# A nanobody against the helical face of a BolA regulator

An arginine stands out on a helix rich in alanines, offering a long, charged side chain amid a largely nonpolar surface. It marks the binding site on this target, a BolA family transcriptional regulator from Betaproteobacteria.

Target sequence: MEIEVILRQRLVDCLNPTELSIVNESHLHAGHVGAAGGAQHFAIRIVSPQFAGIKRMAQHRLVYAAVADLIPHPIHALRIDAKTP

Starting nanobody (VHH): QVQLQESGGGLVQAGGSLRLSCVASGRIDDETIMVWFRQAPGKERKFVAAIFGDPPLYAESVKGRFTISRDNAKNTVHLQMNSLKPEDTAVYYCHSLNLDLGRNYWGKGTQVTVSS

Backbone model:
Amino acid sequence: MEIEVILRQRLVDCLNPTELSIVNESHLHAGHVGAAGGAQHFAIRIVSPQFAGIKRMAQHRLVYAAVADLIPHPIHALRIDAKTP
Amino acid sequence: QVQLQESGGGLVQAGGSLRLSCVASGRIDDETIMVWFRQAPGKERKFVAAIFGDPPLYAESVKGRFTISRDNAKNTVHLQMNSLKPEDTAVYYCHSLNLDLGRNYWGKGTQVTVSS
Repeated sequence: MEIEVILRQRLVDCLNPTELSIVNESHLHAGHVGAAGGAQHFAIRIVSPQFAGIKRMAQHRLVYAAVADLIPHPIHALRIDAKTP
Repeated sequence: QVQLQESGGGLVQAGGSLRLSCVASGRIDDETIMVWFRQAPGKERKFVAAIFGDPPLYAESVKGRFTISRDNAKNTVHLQMNSLKPEDTAVYYCHSLNLDLGRNYWGKGTQVTVSS
């Protein structure tokens, strides 16, 4: 199963987003990342009611918490755009 | 280096309660994300709950039944599990992630078995 599919399933299950976009950006980092075990980079745009009332840095940490077992392998880094509905 | 040790697992009837603890050998600061995962035999590992210096996060299947909390003075994270169901049967793992240091650690797990 591709890591993007697992990532999507986890974020849907944990954060119940109203909008979710996941883009694999690993090709933009191939010189530093792709040589070491296939670690990947993803850009995530996510709109979730669970982000309401908390600061931007906490919103980012909720995303990381949901997929913490995938960090740093196979996911090296996430670029996160988190918003409330 | 941090070692995580879970405890509090056991056998309980459906509808019962258990309280899991995860003790860290090193200091857990508010920037460290502490997570409980669970894994039943032959199944994928699943997220259960997470806590850091902000409101906790719960998987939908456990909301209202489980409560995660941390006691930084004791370097301990707890998972209070109420209204347990046979579907909650799994090995429960404690996990820590510190994004700033790029470090993560796993406990060895504690078995929870919920009988009908």

All structures and binding changes here are computational predictions, not observations. Numbering is sequential along each chain and follows no antibody scheme.

The arginine, target Arg61, initially forms a salt bridge with binder Glu31, while target Asp69 pairs with binder Arg45 and meets framework residues Phe37 and Trp106. Most other contacts are hydrophobic. Each mutant is made from and compared with the reference, meaning the best binder so far, and its mutations are dropped unless stated otherwise.

## Opposite target Tyr64 and Ala65

The Leu99Thr mutant underperforms the reference in predicted binding. Either side chain at this CDR3 position touches target Tyr64, but the smaller, polar threonine probably covers the ring less well. Binder Leu57 also loses contact with target Ala66.

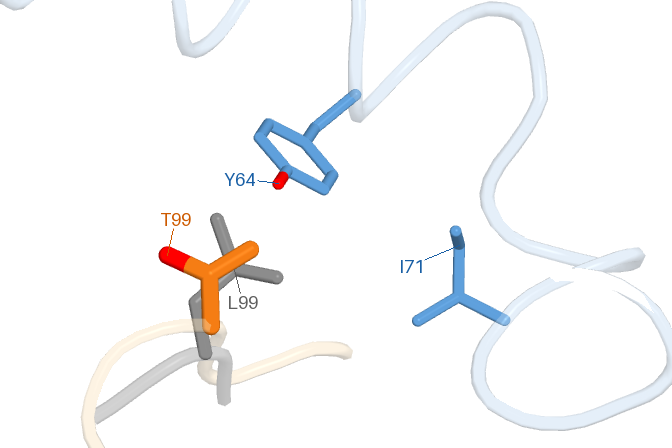
Leu99Thr beside target Tyr64 and Ile71, with the old side chain gray, the new one orange and target residues blue. Throughout, dashed lines are the polar contacts of just the one model drawn; the description keeps to bonds found in a majority of the models.

Ala50Val is judged far worse than the reference in modelled binding. In CDR2, alanine only grazes target Ala65, whereas valine presses against it. Meanwhile binder Arg45 loses its salt bridge to target Asp69, and binder Phe52 leaves target Leu62. The added bulk may wedge the surfaces apart.

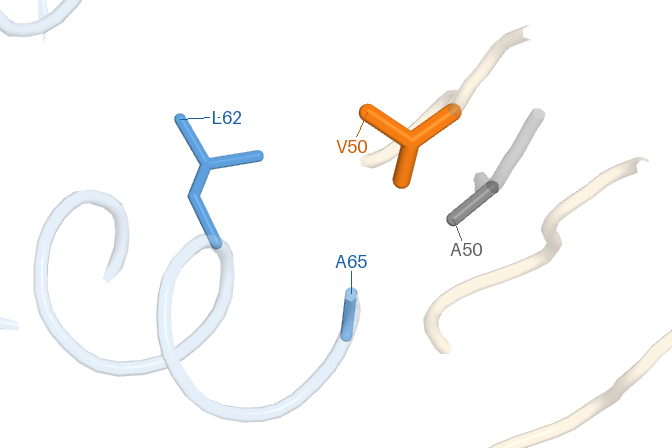
Ala50Val with target Leu62 and Ala65.

Swapped into the reference, Ile33Glu severely impairs predicted binding. The CDR1 isoleucine rests on target Ala65, and the mutant cannot be placed reliably. A plausible cause is the cost of burying a carboxylate against a methyl group.

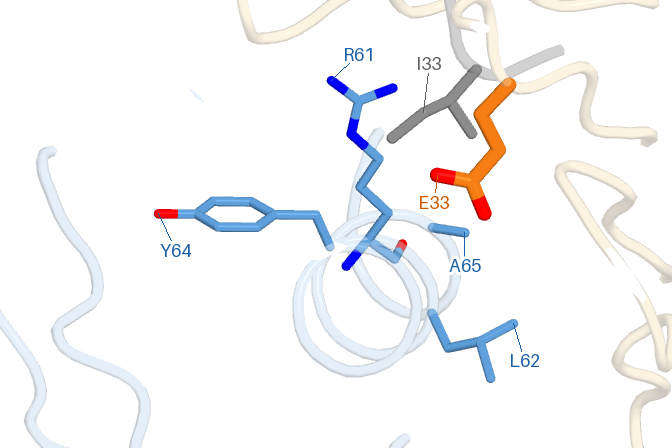
Ile33Glu with target Arg61, Leu62, Tyr64 and Ala65.

Consider Ile33Leu + Asp54Phe, which is expected to worsen binding greatly. Leucine keeps the contact with target Ala65 and adds Tyr64. In CDR2, phenylalanine lies against target Leu62, where aspartate merely brushed Ala58. These added contacts do not explain the loss, and neither mutation can be blamed alone.

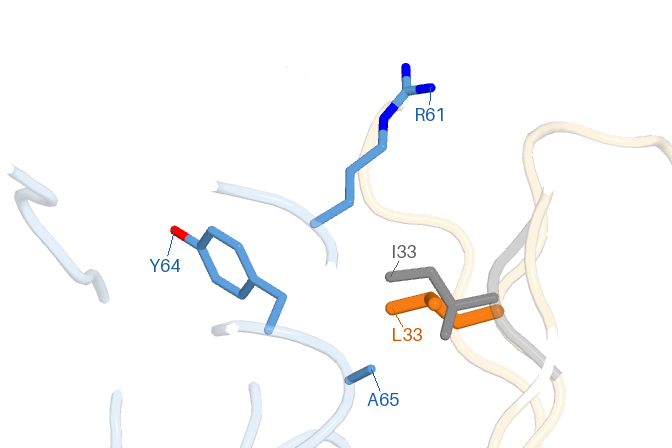
Ile33Leu with target Arg61, Tyr64 and Ala65.

## CDR2 across the target helices

With Leu57Val, the modelled association seems to deteriorate sharply. Binder Leu57 spans a hydrophobic patch formed by target Cys14, Leu15, Leu62 and Ala66. Valine retains only Leu62 and is probably too short to bridge the helices. New framework contacts, from Glu44 to target Met1 and from Arg45 to target Arg10, do not compensate.

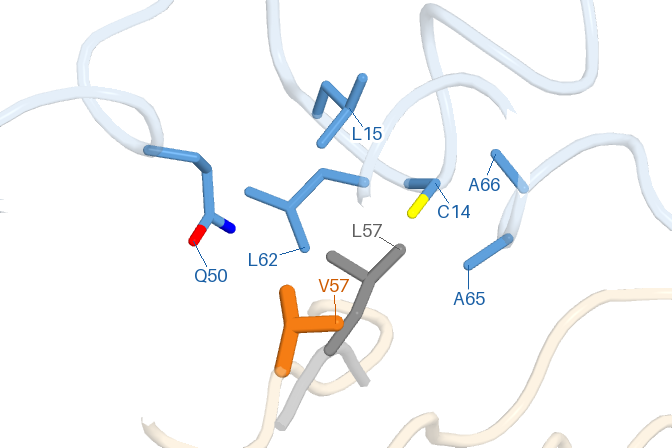
Leu57Val with target Cys14, Leu15, Leu62 and Ala66.

The Ala50Tyr mutant falls far below the reference in computed binding. In place of alanine's light touch on target Ala65, tyrosine hydrogen-bonds to target His60 and leans on His60, Arg61 and Tyr64. These contacts belong to a different pose, suggesting that the ring does not fit the original one.

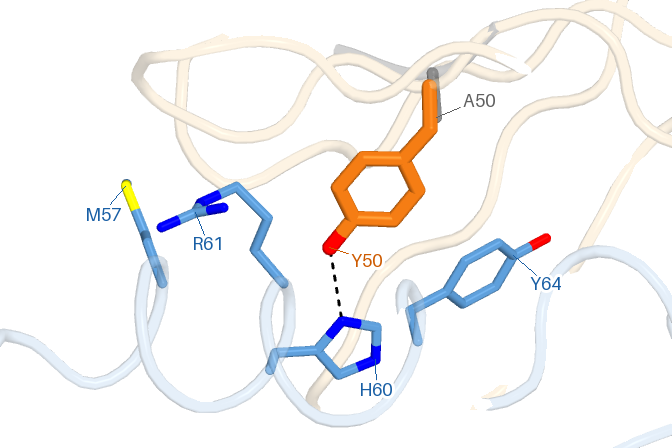
Ala50Tyr with target Met57, His60, Arg61 and Tyr64, the old binder laid onto the new pose.

Asp54Thr + Tyr58Phe is judged better in predicted binding and becomes the reference. Threonine settles against target Ala58, which aspartate hardly reached, although binder Pro55 loses target Ile54. Binder position 58 stays peripheral, skimming target Cys14 and now Asp13. Trading a charge for a methyl-bearing side chain beside an alanine may help, but the mutations are not separated here.

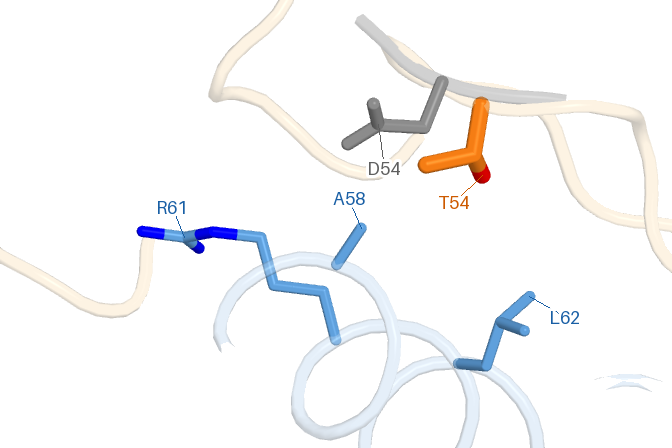
Asp54Thr with target Ala58, Arg61 and Leu62.

## CDR3, CDR1 and the edge of CDR2

Introduced into this reference, Leu99Phe strongly impairs predicted binding. Phenylalanine meets target Tyr64 as leucine does, and binder Glu60 gains a backbone hydrogen bond with target Asp13, so the contacts leave the loss unexplained. Together with the threonine result, it suggests a preference for leucine's size and shape.

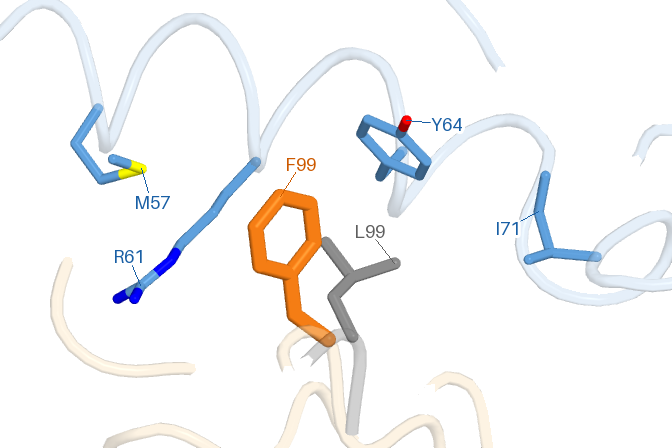
Leu99Phe with target Met57, Arg61, Tyr64 and Ile71.

Consider Phe58Arg, which tends to worsen modelled binding. The ring's faint contact with target Asp13 disappears, and that with Cys14 remains. Arginine forms no salt bridge with the aspartate, so its charge apparently earns nothing, though such marginal contacts explain little.

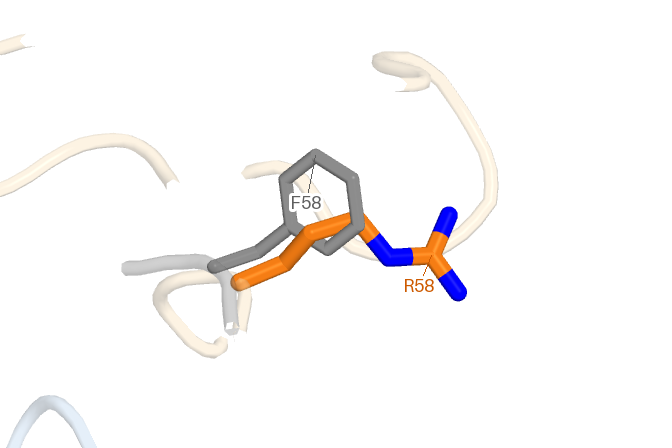
Phe58Arg, with no target residue near enough to draw.

With Ile33Val + Phe58Leu, the predicted association deteriorates greatly. In the current reference, binder Ile33 reaches target Arg61 as well as Ala65, and valine, a carbon shorter, keeps only Ala65. Binder Leu58 grazes target Cys14 but not Asp13. Lost packing against the arginine may matter, though either mutation could be responsible.

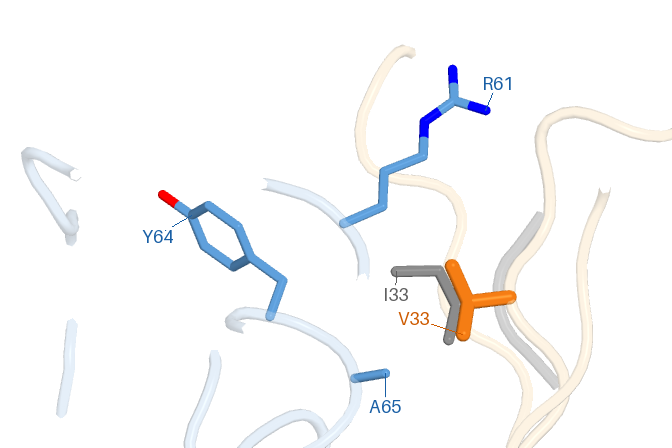
Ile33Val with target Arg61, Tyr64 and Ala65.

The Leu97Ile mutant is predicted to bind far less well than the reference. This CDR3 leucine lies against target Ala68 and Ile71. Its isomer loses Ile71, and binder His95 loses its hydrogen bond to the target Ala68 backbone. Branching nearer the main chain probably disturbs the local fit, outweighing new contacts from binder Phe52 to target Ala58 and binder Thr54 to target Ile54.

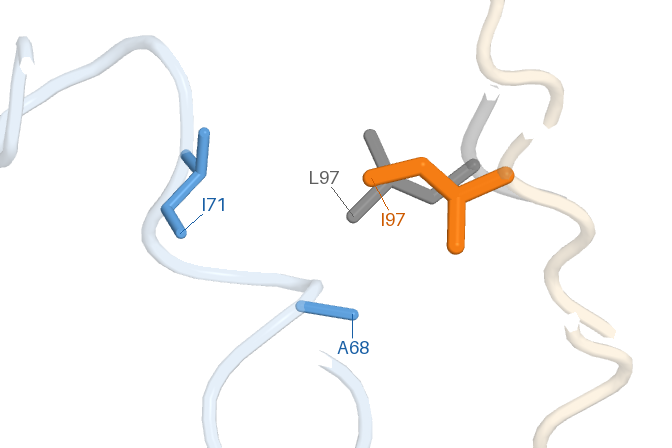
Leu97Ile with target Ala68 and Ile71.

## The CDR2 turn

Set against the reference, Phe52Tyr is judged better in computed binding and is carried forward. The ring stays on target Arg61 but exchanges Leu62 for Ala58, which binder Thr54 releases. Framework Lys63 gains a hydrogen bond to target Gln50. The new hydroxyl has no evident hydrogen-bond partner on the target, so the benefit may come from how the ring sits.

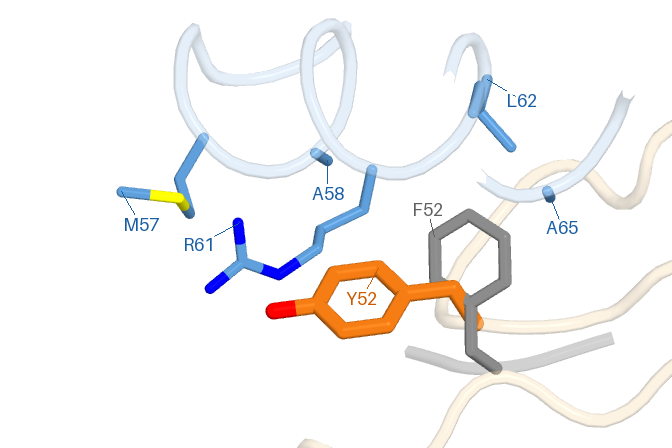
Phe52Tyr with target Met57, Ala58, Arg61 and Leu62.

Swapped in next, Pro55Ala boosts predicted binding and joins the reference. Proline, which at this stage touches target Ile54, gives way to an alanine against target Leu62. Binder Glu60 also gains the backbone hydrogen bond with target Asp13. Removing proline's constraint may let the turn settle more comfortably.

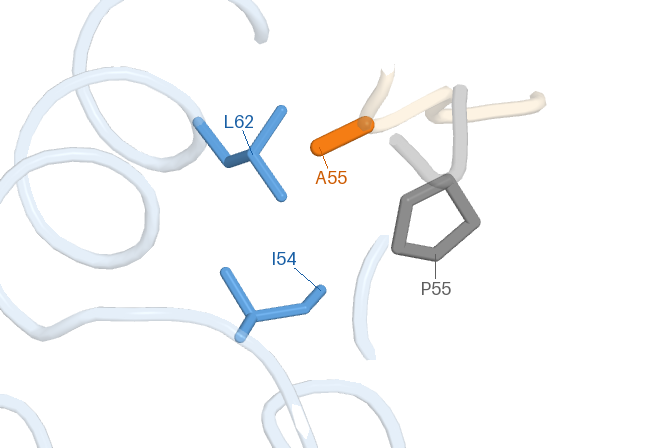
Pro55Ala with target Ile54 and Leu62.

## Around target Cys14, Leu15 and Ala66

Consider Leu57Met, which tends to leave predicted binding alone, so leucine stays. Methionine preserves leucine's contacts with the patch and adds target Ala65, while binder Ala55 shifts from target Leu62 to Ile54. A flexible hydrophobic chain of similar volume apparently does the same job.

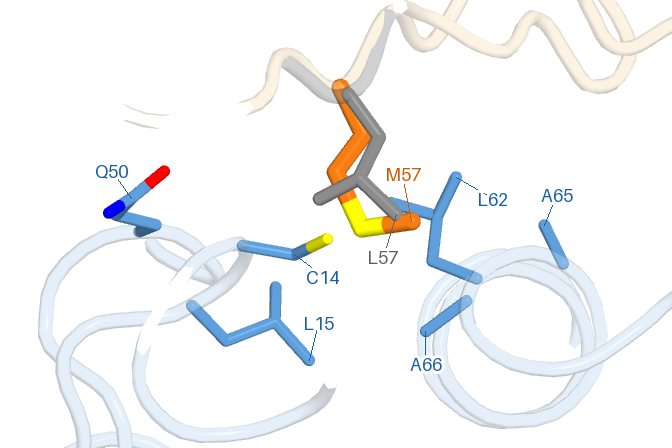
Leu57Met with target Cys14, Leu15, Leu62, Ala65 and Ala66.

With Leu57Phe, the modelled association seems to deteriorate severely. Of the patch, phenylalanine keeps only target Leu62. Binder Ala55 loses that same residue, and the bond between binder Glu60 and target Asp13 breaks as the framework contacts rearrange. The rigid ring probably cannot enter the space that leucine fills.

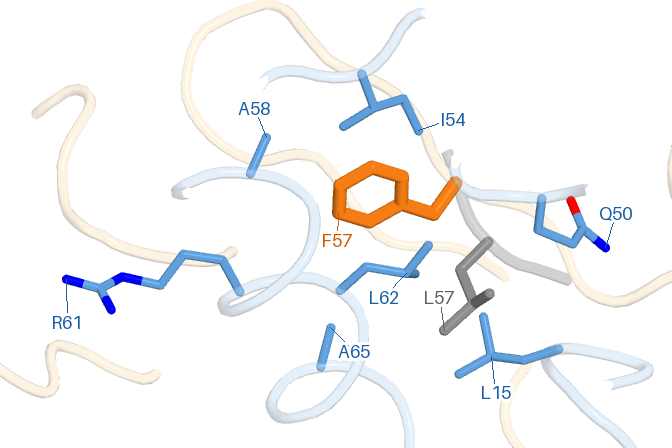
Leu57Phe with target Leu15, Ala58, Arg61, Leu62 and Ala65.

The Phe58Tyr + Arg103Glu mutant parallels the reference in predicted binding and is not kept. Either ring just skims target Asp13 and Cys14, and CDR3 position 103 has no lasting target contact with either charge. Unless the two effects cancel, this hints that Asp54Thr drove the earlier paired gain.

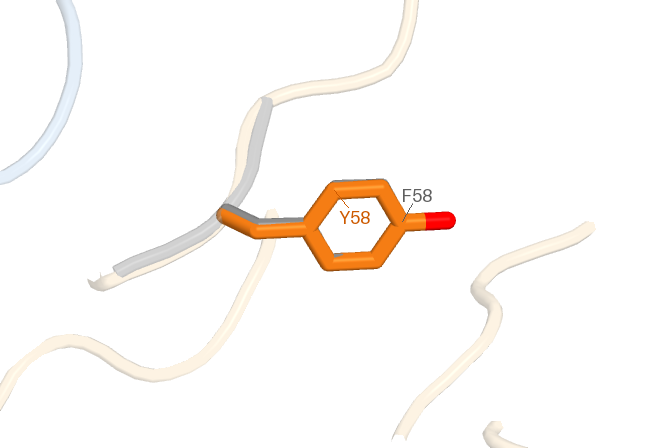
Phe58Tyr, with no target residue close enough to show.

Placed in the reference, Leu57Tyr greatly impairs computed binding. Leucine's fit across the patch gives way to a complex too uncertain to interpret. Tyrosine presumably shares phenylalanine's shape problem while bringing a hydroxyl to a nonpolar surface.

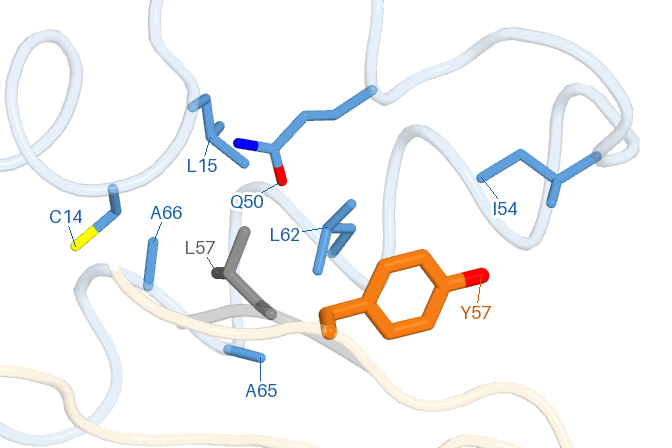
Leu57Tyr with target Cys14, Leu15, Leu62 and Ala66.

Consider Ala50Trp, which is expected to make binding far worse. Alanine sits just within reach of target Ala65, whereas tryptophan yields no dependable pose. As with valine and tyrosine, lack of room is the likely cause.

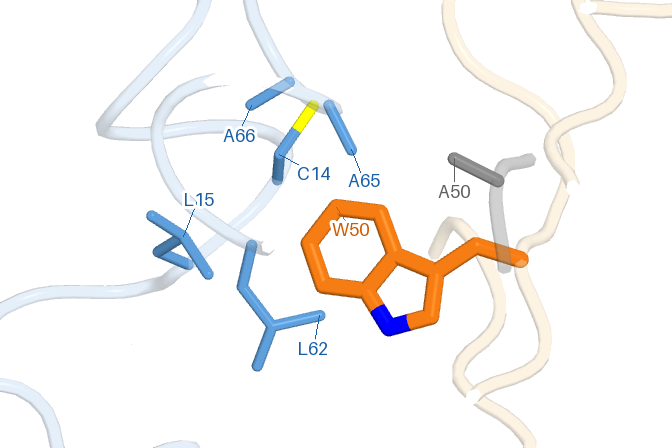
Ala50Trp with target Cys14, Leu15, Leu62, Ala65 and Ala66.

## The whole interface

The best design overall carries Phe52Tyr + Asp54Thr + Pro55Ala + Tyr58Phe, all in CDR2. Its predicted binding is far better than that of the starting nanobody, and its interface is modelled with confidence.

Final sequence: QVQLQESGGGLVQAGGSLRLSCVASGRIDDETIMVWFRQAPGKERKFVAAIYGTAPLFAESVKGRFTISRDNAKNTVHLQMNSLKPEDTAVYYCHSLNLDLGRNYWGKGTQVTVSS

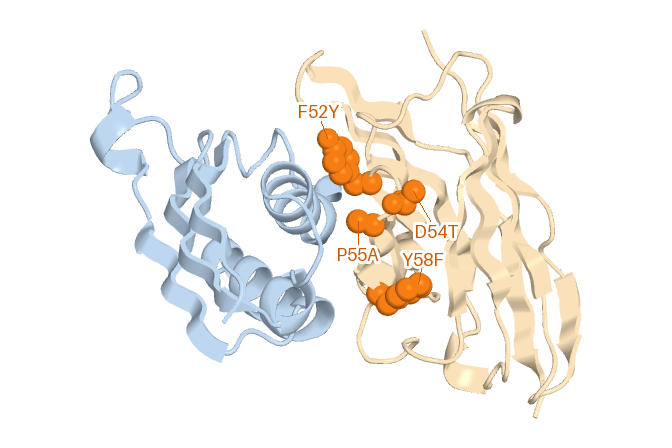
The final complex, with the target pale blue, the binder pale orange and side chains that differ from the start as orange spheres.

The predictions favor a binder that surrounds target Arg61, here with salt bridges from Glu31 and Asp100 and packing from Ile33, Tyr52 and Leu99. Binder Phe37, Arg45 and Trp106 meet target Asp69, binder Phe47 covers target Cys14 and Ala66, and binder His95 bonds to the target Ala68 backbone. The salt-bridging residues, these framework aromatics and His95 remain untested by mutation.

Among the binder positions tested, the predictions favor leucine or methionine at 57, leucine at 97 and 99, isoleucine at 33 and a small alanine at 50. The CDR2 turn does best with Tyr52, Ala55 and probably Thr54, and an aromatic ring seems to suit position 58. They argue against added bulk at 50, a shorter or aromatic side chain at 57 or 99, beta-branching at 97, glutamate at 33 and arginine at 58. On this surface, side-chain shape appears to matter more than added hydrophobic bulk.